Q: The target is a 10 kDa chaperonin from a marine sediment metagenome.

Target sequence: MKLRPLHDYILVDQPQAKNISYGGIIIAGDQEKPLRGTVLEVGPGRFFCDKRIKPTVKVGDTVLFGKSVGEEVELDSNTTIFVLRETQILAVVE

Starting nanobody, numbered sequentially along the chain: QVQLVESGGGLVQPGGSLRLSCAASGFSMYYTTMSWVRQAPGEGFEWVSSIAHGGRREDGDSAKGRFTTSRDDAKNTLYLQMSNLQPEDTGVYYCATGPVIDGEPLFKSWGQGTQVTVSS

The two are predicted to dock like this:
């Protein structure tokens, strides 16, 4: 299944770090660490002053975002993605 | 139900080539990072290569320059083209769903493996 995000939506895959998951339970000393994920698709961008403003992230970027933002979407039994607005992305990891 | 079935292994002479395939079923590979790992007899698992959505590859030290991972999302199939094989490449090669992050595998599923034997 392929998705085409609208507006400034960004699709992100989120690999889990080993030290935040023990037996399916997240056990970490840090309770609200930003999440990290890889950009899968990038929407065309939002309109501002009658111009489309393209997002600055690109497919393949590793991005940081907050734990309580975005929408988790299950595509099939093996695939879950996050859907974020561009403004919910805090940084690109370089 | 998620299944990964590796094939294409066999016996080859040193310097030879093989192409491994991994047929995925029960899910779409399209957004999934896929990985190859291998295990030599009596050894632990060694990461060979990963390929992300969009085709971005990361290769382990043993694969650089000799092995090429590719994916055909329309066929839901992962490939490993191996060339210039040497006896130390002997082992069972597994296909897995998930990446290797900072040397740590984050695999959700893997197959039963296909045997590759390199001997003169």
């Amino acid at each position: 299944m392929k998705l085409r995000p609208l507006h400034d939506y960004i699709l992100v895959d989120q690999p889990q770090a080993k030290n935040i998951s023990y037996g399916g339970i997240i056990i970490a000393g840090d309770q609200e660490k930003p999440l990290r994920g890889t950009v899968l698709e990038v929407g065309p961008g939002r309109f501002f002053c009658d111009k489309r403003i393209k997002p600055t992230v690109k497919v393949g970027d590793t991005v940081l975002f907050g734990k309580s933002v975005g929408e988790e979407v299950e595509l099939d039994s093996n695939t879950t993605i996050f859907v974020l607005r561009e403004t919910q992305i805090l940084a690109v990891v370089e | 139900q998620v299944q990964l079935v590796e094939s294409g292994g066999g016996l080859v002479q040193p310097g030879g080539s093989l192409r491994l395939s991994c047929a995925a079923s029960g899910f779409s590979m399209y957004y999934t990072t896929m990985s190859w790992v291998r295990q030599a007899p009596g050894e632990g698992f060694e990461w060979v290569s990963s390929i992300a959505h969009g085709g971005r590859r990361e290769d382990g030290d043993s694969a650089k320059g000799r092995f090429t991972t590719s994916r055909d999302d329309a066929k839901n199939t992962l490939y490993l083209q191996m060339s210039n094989l040497q006896p130390e490449d002997t082992g069972v090669y597994y296909c897995a769903t998930g990446p290797v992050i900072d040397g740590e595998p984050l695999f959700k599923s893997w197959g039963q493996g296909t045997q590759v034997t390199v001997s003169s």

All structures and effects of substitutions discussed here are computed predictions, not measurements.

What do S28D, L106F and K108M do to the binder?

A: Together they are predicted to be harmful. Originally, S28 and K108 hydrogen-bond to target D76 and N78, and L106 rests against target P15 and Q16. The variant cannot be placed reliably, so contacts offer no explanation. The starting design remains the parent sequence, on which variants are built.

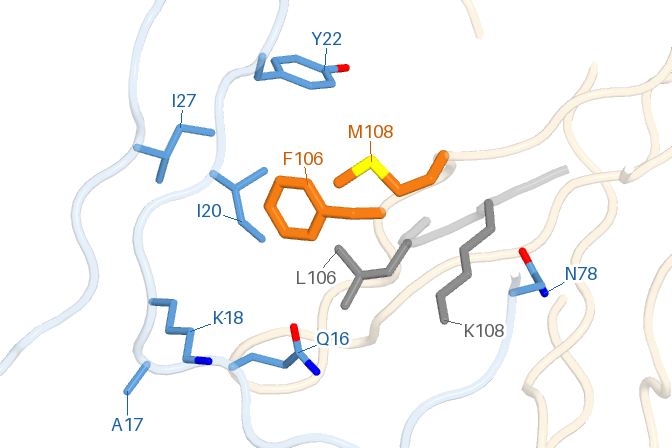
L106F and K108M near target Q16, K18 and N78, with old side chains gray, new ones orange and target residues blue. Throughout, dashed lines are the polar contacts of just the one model drawn; the text follows the consensus of the predictions, so the two can differ.

Q: What about S28T, Y30T and L106F?

A: These are predicted to be harmless but no improvement, so the parent sequence stays. T28 adds hydrogen bonds to target D76 and T79. However, the smaller T30 loses tyrosine's contact with target K2, and F106 finds no steady partner. Gains and losses may cancel.

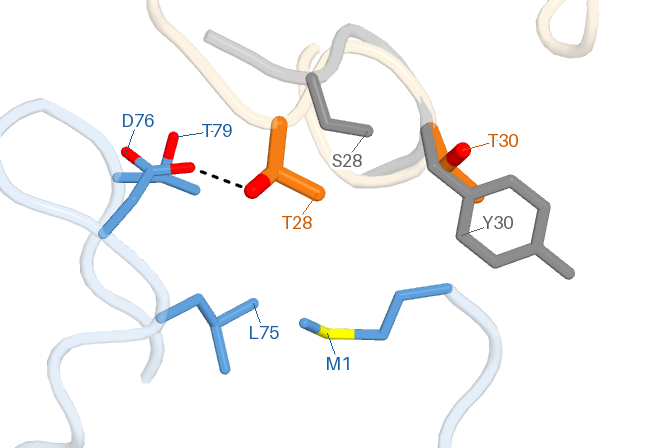
S28T and Y30T near target M1, D76 and T79, with the old binder laid onto the new pose.

Q: How do Y31L, R56F and P99I fare?

A: The calculation strongly disfavors them, and no dependable complex emerges. R56 and P99 only graze the target in the parent sequence, whereas Y31 nestles among target K2, L3, L40, E41 and L75, hydrogen-bonding to E41 and the L3 backbone. Leucine has neither ring nor hydroxyl, making Y31L the likeliest cause.

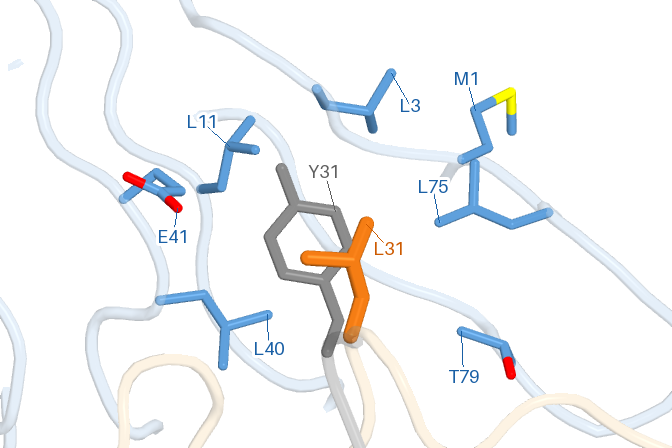
Y31L among target L3, L40, E41 and L75.

Q: And T97N, P99S and E104Y, all in CDR3?

A: This variant is expected to be a weaker binder. The original residues just brush target N78, P15 and K18, respectively, and the variant's placement is uncertain, so the contacts leave the result unexplained.

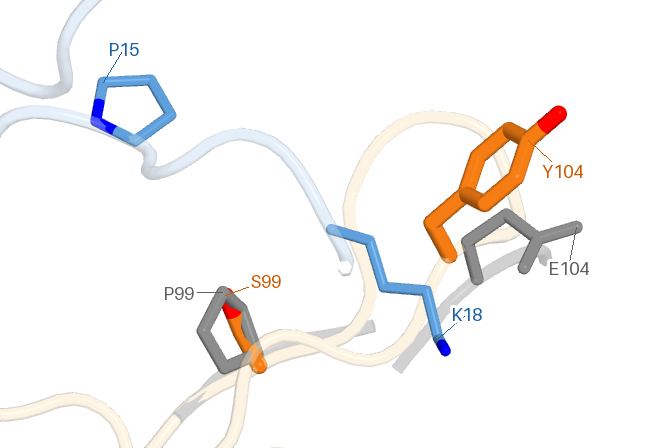
E104Y and P99S beside target P15 and K18.

Q: What happens with S28D, T97S and L106F?

A: The combination is predicted to be helpful and becomes the parent sequence. D28 gains a hydrogen bond to the backbone of target M1, S97 forms one with target N78, and F106 lies against target P15 and A17. Small polar groups and a ring against proline plausibly suit these sites. Since S28D and L106F were disfavored alongside K108M, the accompanying substitution evidently matters.

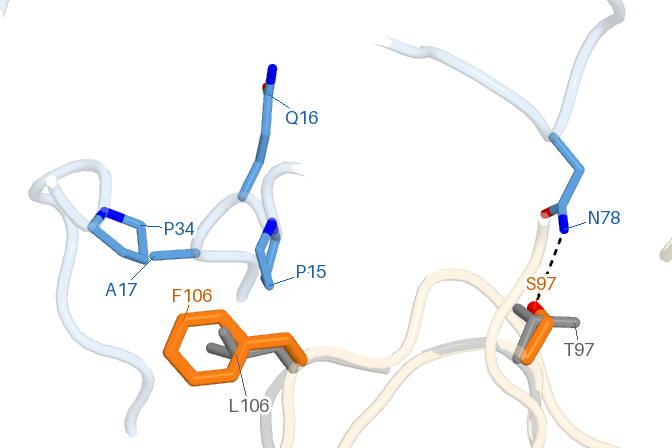
L106F and T97S near target P15, A17 and N78, with the old binder laid onto the new pose.

Q: What follows from Y31F, H53N and F106L?

A: They are predicted to be very damaging, leaving no trustworthy pose. Phenylalanine keeps the ring at 31 but lacks the hydrogen-bonding hydroxyl. That may matter, but the variant also replaces CDR2's H53, which touches target L40 and bonds to its backbone, and removes the ring beside target P15.

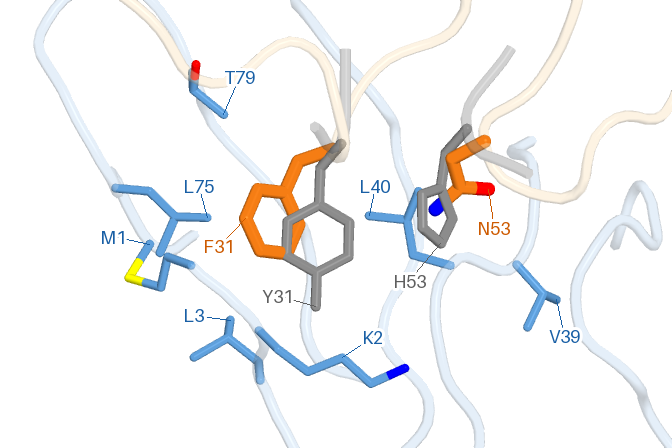
Y31F and H53N near target K2, L3 and L40.

Q: How about Y31I, P105T and F107I?

A: A much weaker binder is expected. Besides replacing Y31, this alters two CDR3 residues near target I27, which F107 leans on and P105 skims. Losing two aromatic side chains could be costly, though there is no reliable structure to show it.

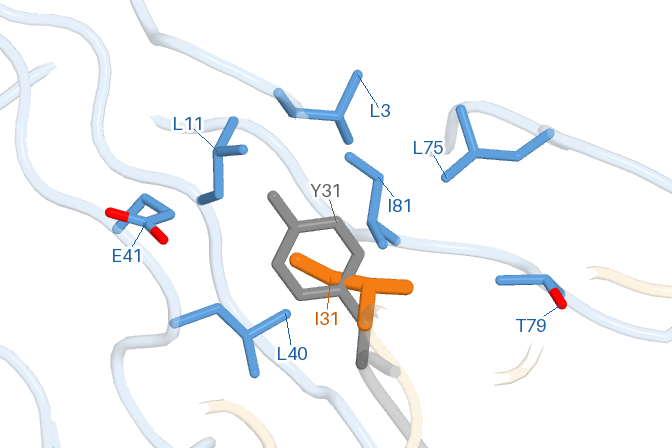
Y31I among target L3, L40, E41 and I81.

Q: What do D28S, I101W and F106L do?

A: They are disfavored by the calculation. W101 keeps the contact with target P15 and also reaches R36, but S28 loses the bond to target M1 and L106 no longer meets target A17. The added bulk at 101 apparently fails to compensate.

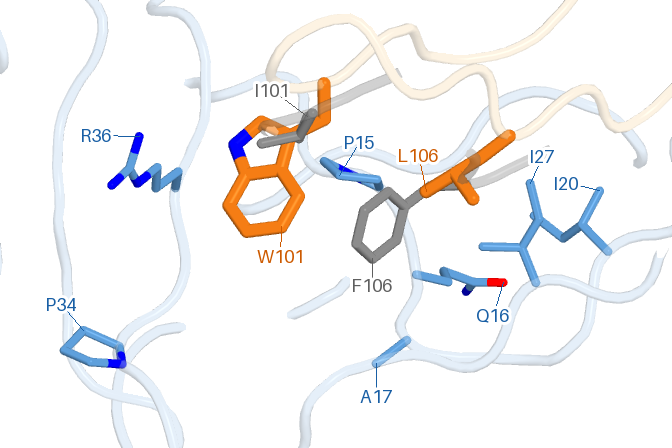
F106L and I101W near target P15, A17 and R36.

Q: And F27W, Y31I and E104S?

A: This set is predicted to be harmful. W27 still touches target N78, and position 104 has no steady partner either way. I31 makes nonpolar contact with target L40 and I81 but loses tyrosine's hydrogen bonds to target L3 and E41, suggesting that this site needs more than a greasy side chain.

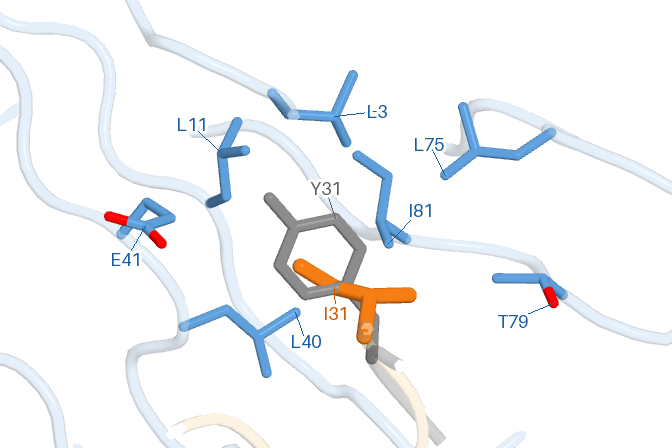
Y31I beside target L40, E41 and I81.

Q: What about G26R, R56K and S109W?

A: These are predicted to be advantageous and are carried into the parent sequence. W109 presses against target N78, which serine hardly reached, while R26 has no steady contact and K56 loosens the contact with target G60. Elsewhere, binder T32 gains hydrogen bonds to target N78 and T79. A closer fit around N78 may be responsible, but no substitution is isolated.

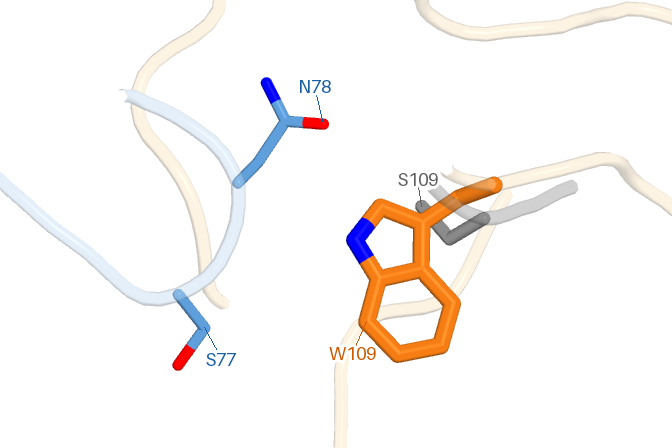
S109W beside target S77 and N78.

Q: How do F27Y, K108M and W109S compare with that?

A: The variant is strongly disfavored and has no credible placement. All three original residues contact target N78, and K108 also bonds to the backbone of target S77. Changing them together may unsettle the hold on that loop.

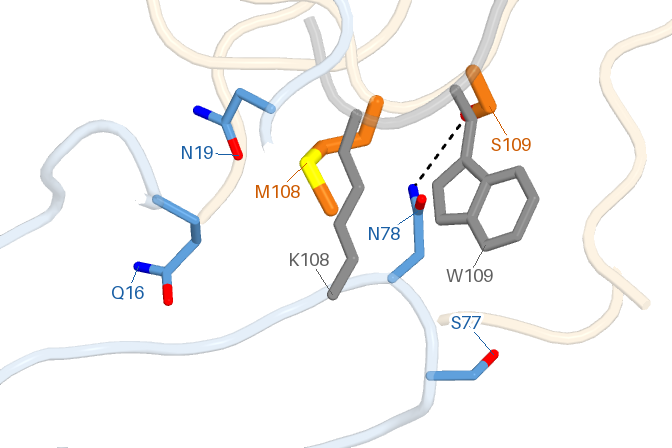
K108M and W109S near target Q16, S77 and N78.

Q: And F27Y, P99R and K108M?

A: Weaker binding is expected. Y27 stays against target N78, R99 trades contact with target P15 for a hydrogen bond to T38, and M108 moves to target Q16 and K18. The binder shifts, and its D28 and T32 lose bonds to target D76, N78 and T79, which may outweigh the gains.

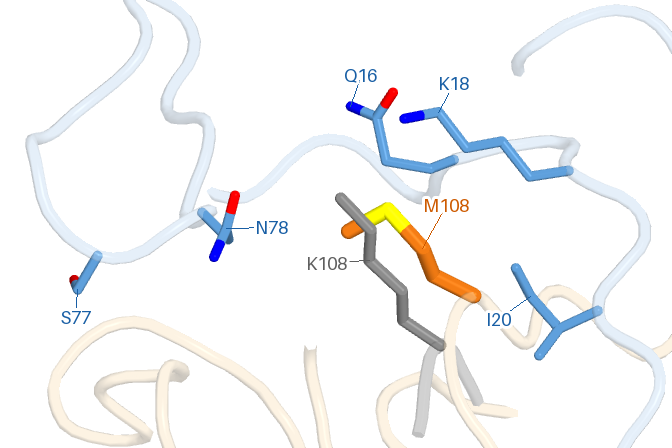
K108M amid target Q16, K18, S77 and N78.

Q: What comes of F27Y, A52G and W109S?

A: They are predicted to be damaging. Y27 still meets target N78 and S109 hydrogen-bonds to it, while position 52 has no lasting contact before or after. The binder again changes position and its T32 loses the bonds to target N78 and T79, though the cause of the decline is unclear.

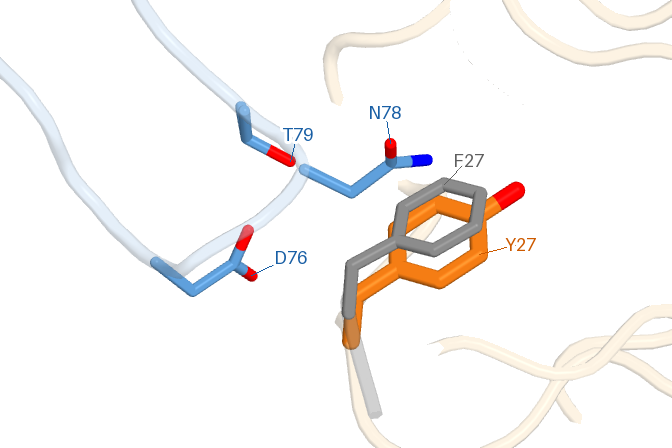
F27Y beside target D76, N78 and T79.

Q: How about A52G, P99R and W109S?

A: The calculation disfavors this variant. R99 bonds to target T38 and S109 to target N78, but binder P105 loses target Y22. G52 has no steady partner, so any effect is probably indirect, perhaps through glycine loosening CDR2.

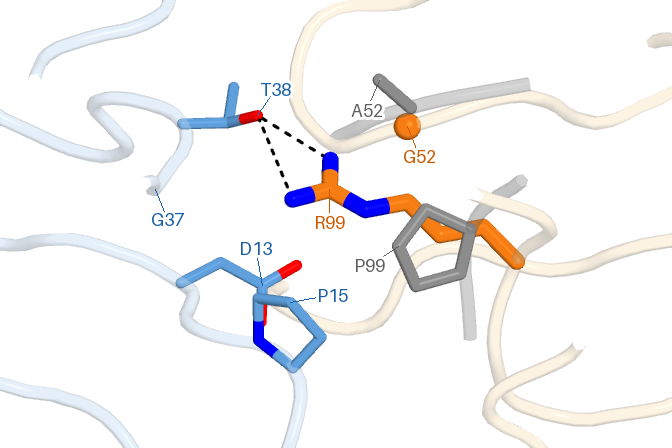
P99R and A52G near target D13, P15 and T38.

Q: And A52G, P99R and K108M?

A: This is also predicted to be harmful. R99 again reaches target T38, and M108 gives up the bond to target S77 while touching Q16 and N78 and pairing with the I20 backbone. Binder P105 and F106 lose target Y22 and K18, respectively. These mixed changes do not clearly explain the outcome.

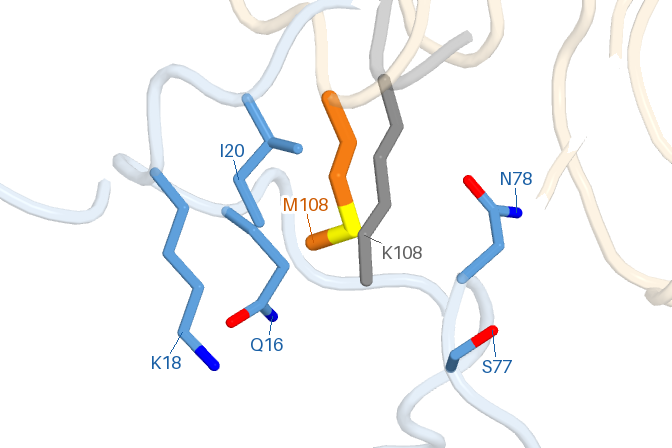
K108M near target Q16, I20 and N78.

Q: What do F27L, Y30S and Y31K do in CDR1?

A: The variant is expected to be a far weaker binder, with no settled pose. It removes the rings that meet target N78, K2 and the site around L3, L40 and L75. Lysine might pair with target E41, but its charge probably sits poorly among those leucines.

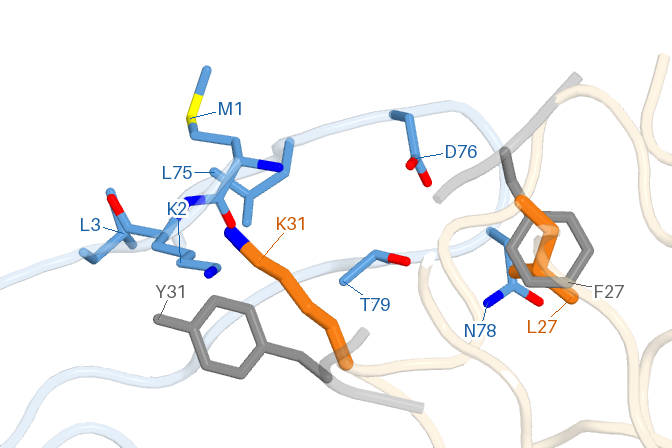
Y31K and F27L near target K2, L3, L75 and N78, with the variant laid onto the earlier design's pose.

Q: What about D28S, F106R and W109S?

A: They are predicted to be highly damaging. In the parent sequence, D28 bonds to target M1, F106 covers target P15, K18 and P34, and W109 meets target N78. Arginine may be ill suited to two prolines and a lysine, but the variant's structure is too uncertain to tell.

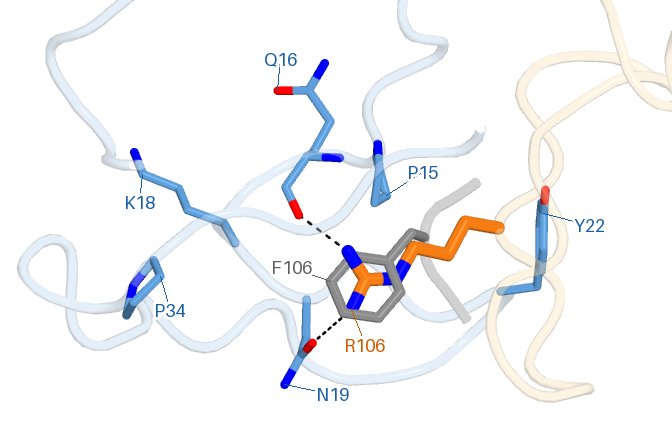
F106R near target P15, K18 and P34.

Q: How do P99R, K108M and W109S fare?

A: This combination is favored by the calculation and becomes the parent sequence. R99 leaves target P15 to hydrogen-bond with T38, M108 leaves target S77 and N78 for Q16, and S109 only grazes the target. Binder T33 gains a bond to target D13, and binder F107 pairs backbones with target I20, although binder T32 loses its bonds.

Each pair of these substitutions was disfavored alongside F27Y or A52G. The three may need one another, or those companions may have been the problem.

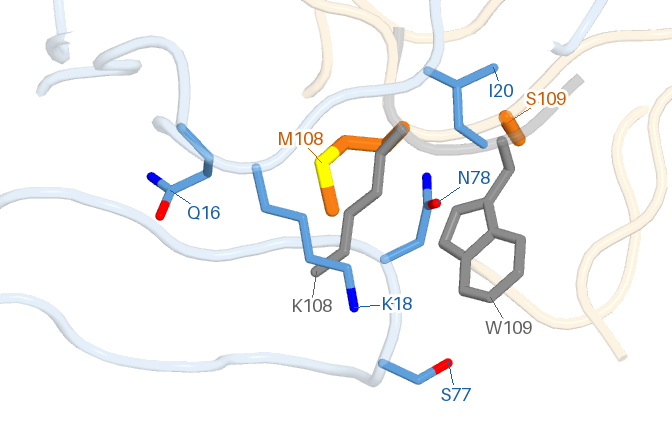
K108M and W109S near target Q16, I20 and N78.

Q: And Y31M, G54D and E104L?

A: They are predicted to be very harmful, so the parent sequence stands. G54 and E104 have little contact to lose, which points toward the loss of Y31's ring and its bonds to target L3 and E41. Without a reliable pose, that remains an inference.

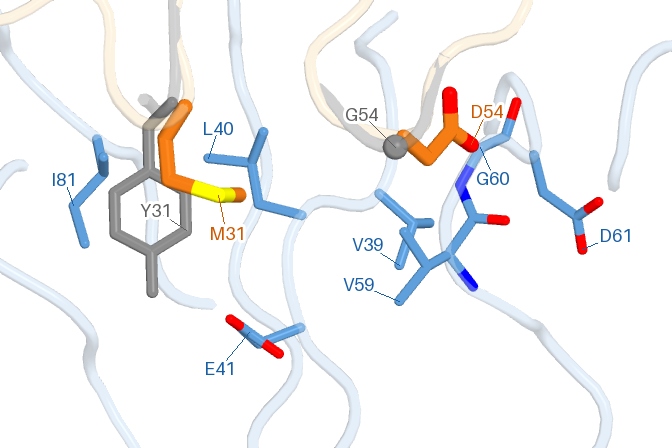
Y31M and G54D near target L40, E41 and G60, with the variant laid onto the earlier design's pose.

Q: Which design is best overall?

A: It is the one produced by P99R, K108M and W109S. It is expected to be a much stronger binder than the start, with moderate confidence in its interface. It carries G26R, S28D, R56K, T97S, P99R, L106F and K108M, with position 109 back to serine.

Final sequence: QVQLVESGGGLVQPGGSLRLSCAASRFDMYYTTMSWVRQAPGEGFEWVSSIAHGGKREDGDSAKGRFTTSRDDAKNTLYLQMSNLQPEDTGVYYCASGRVIDGEPFFMSWGQGTQVTVSS

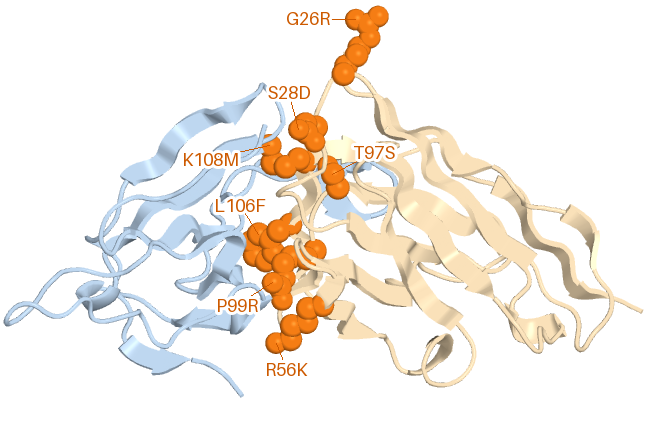
The final complex, with the target pale blue, the binder pale orange and side chains that differ from the start as orange spheres.

Q: What does this target want from a binder?

A: The predictions favor tyrosine at binder position 31, offering a ring to target L3, L40 and L75 and hydrogen bonds to E41 and the L3 backbone. Every variant replacing it is disfavored, though each has other substitutions too. Around it, the favored design places F27 against target N78, D28 at target M1 and D76, and H53 at target L40.

In CDR3, the predictions favor hydrogen-bonding side chains at 97 and 99, a short serine for target N78 and a long arginine for target T38. Nonpolar I101 and F106 cover target P15 and P34, and M108 meets target Q16. Binder P105 and F107, with framework V37, F45 and W110, surround target Y22.

The calculations argue against stripping CDR1 of its rings, and against the combinations containing F27Y, A52G or a replacement for F106. Positions 99, 108 and 109 are best judged together, since arginine, methionine and serine there are favored only as a set.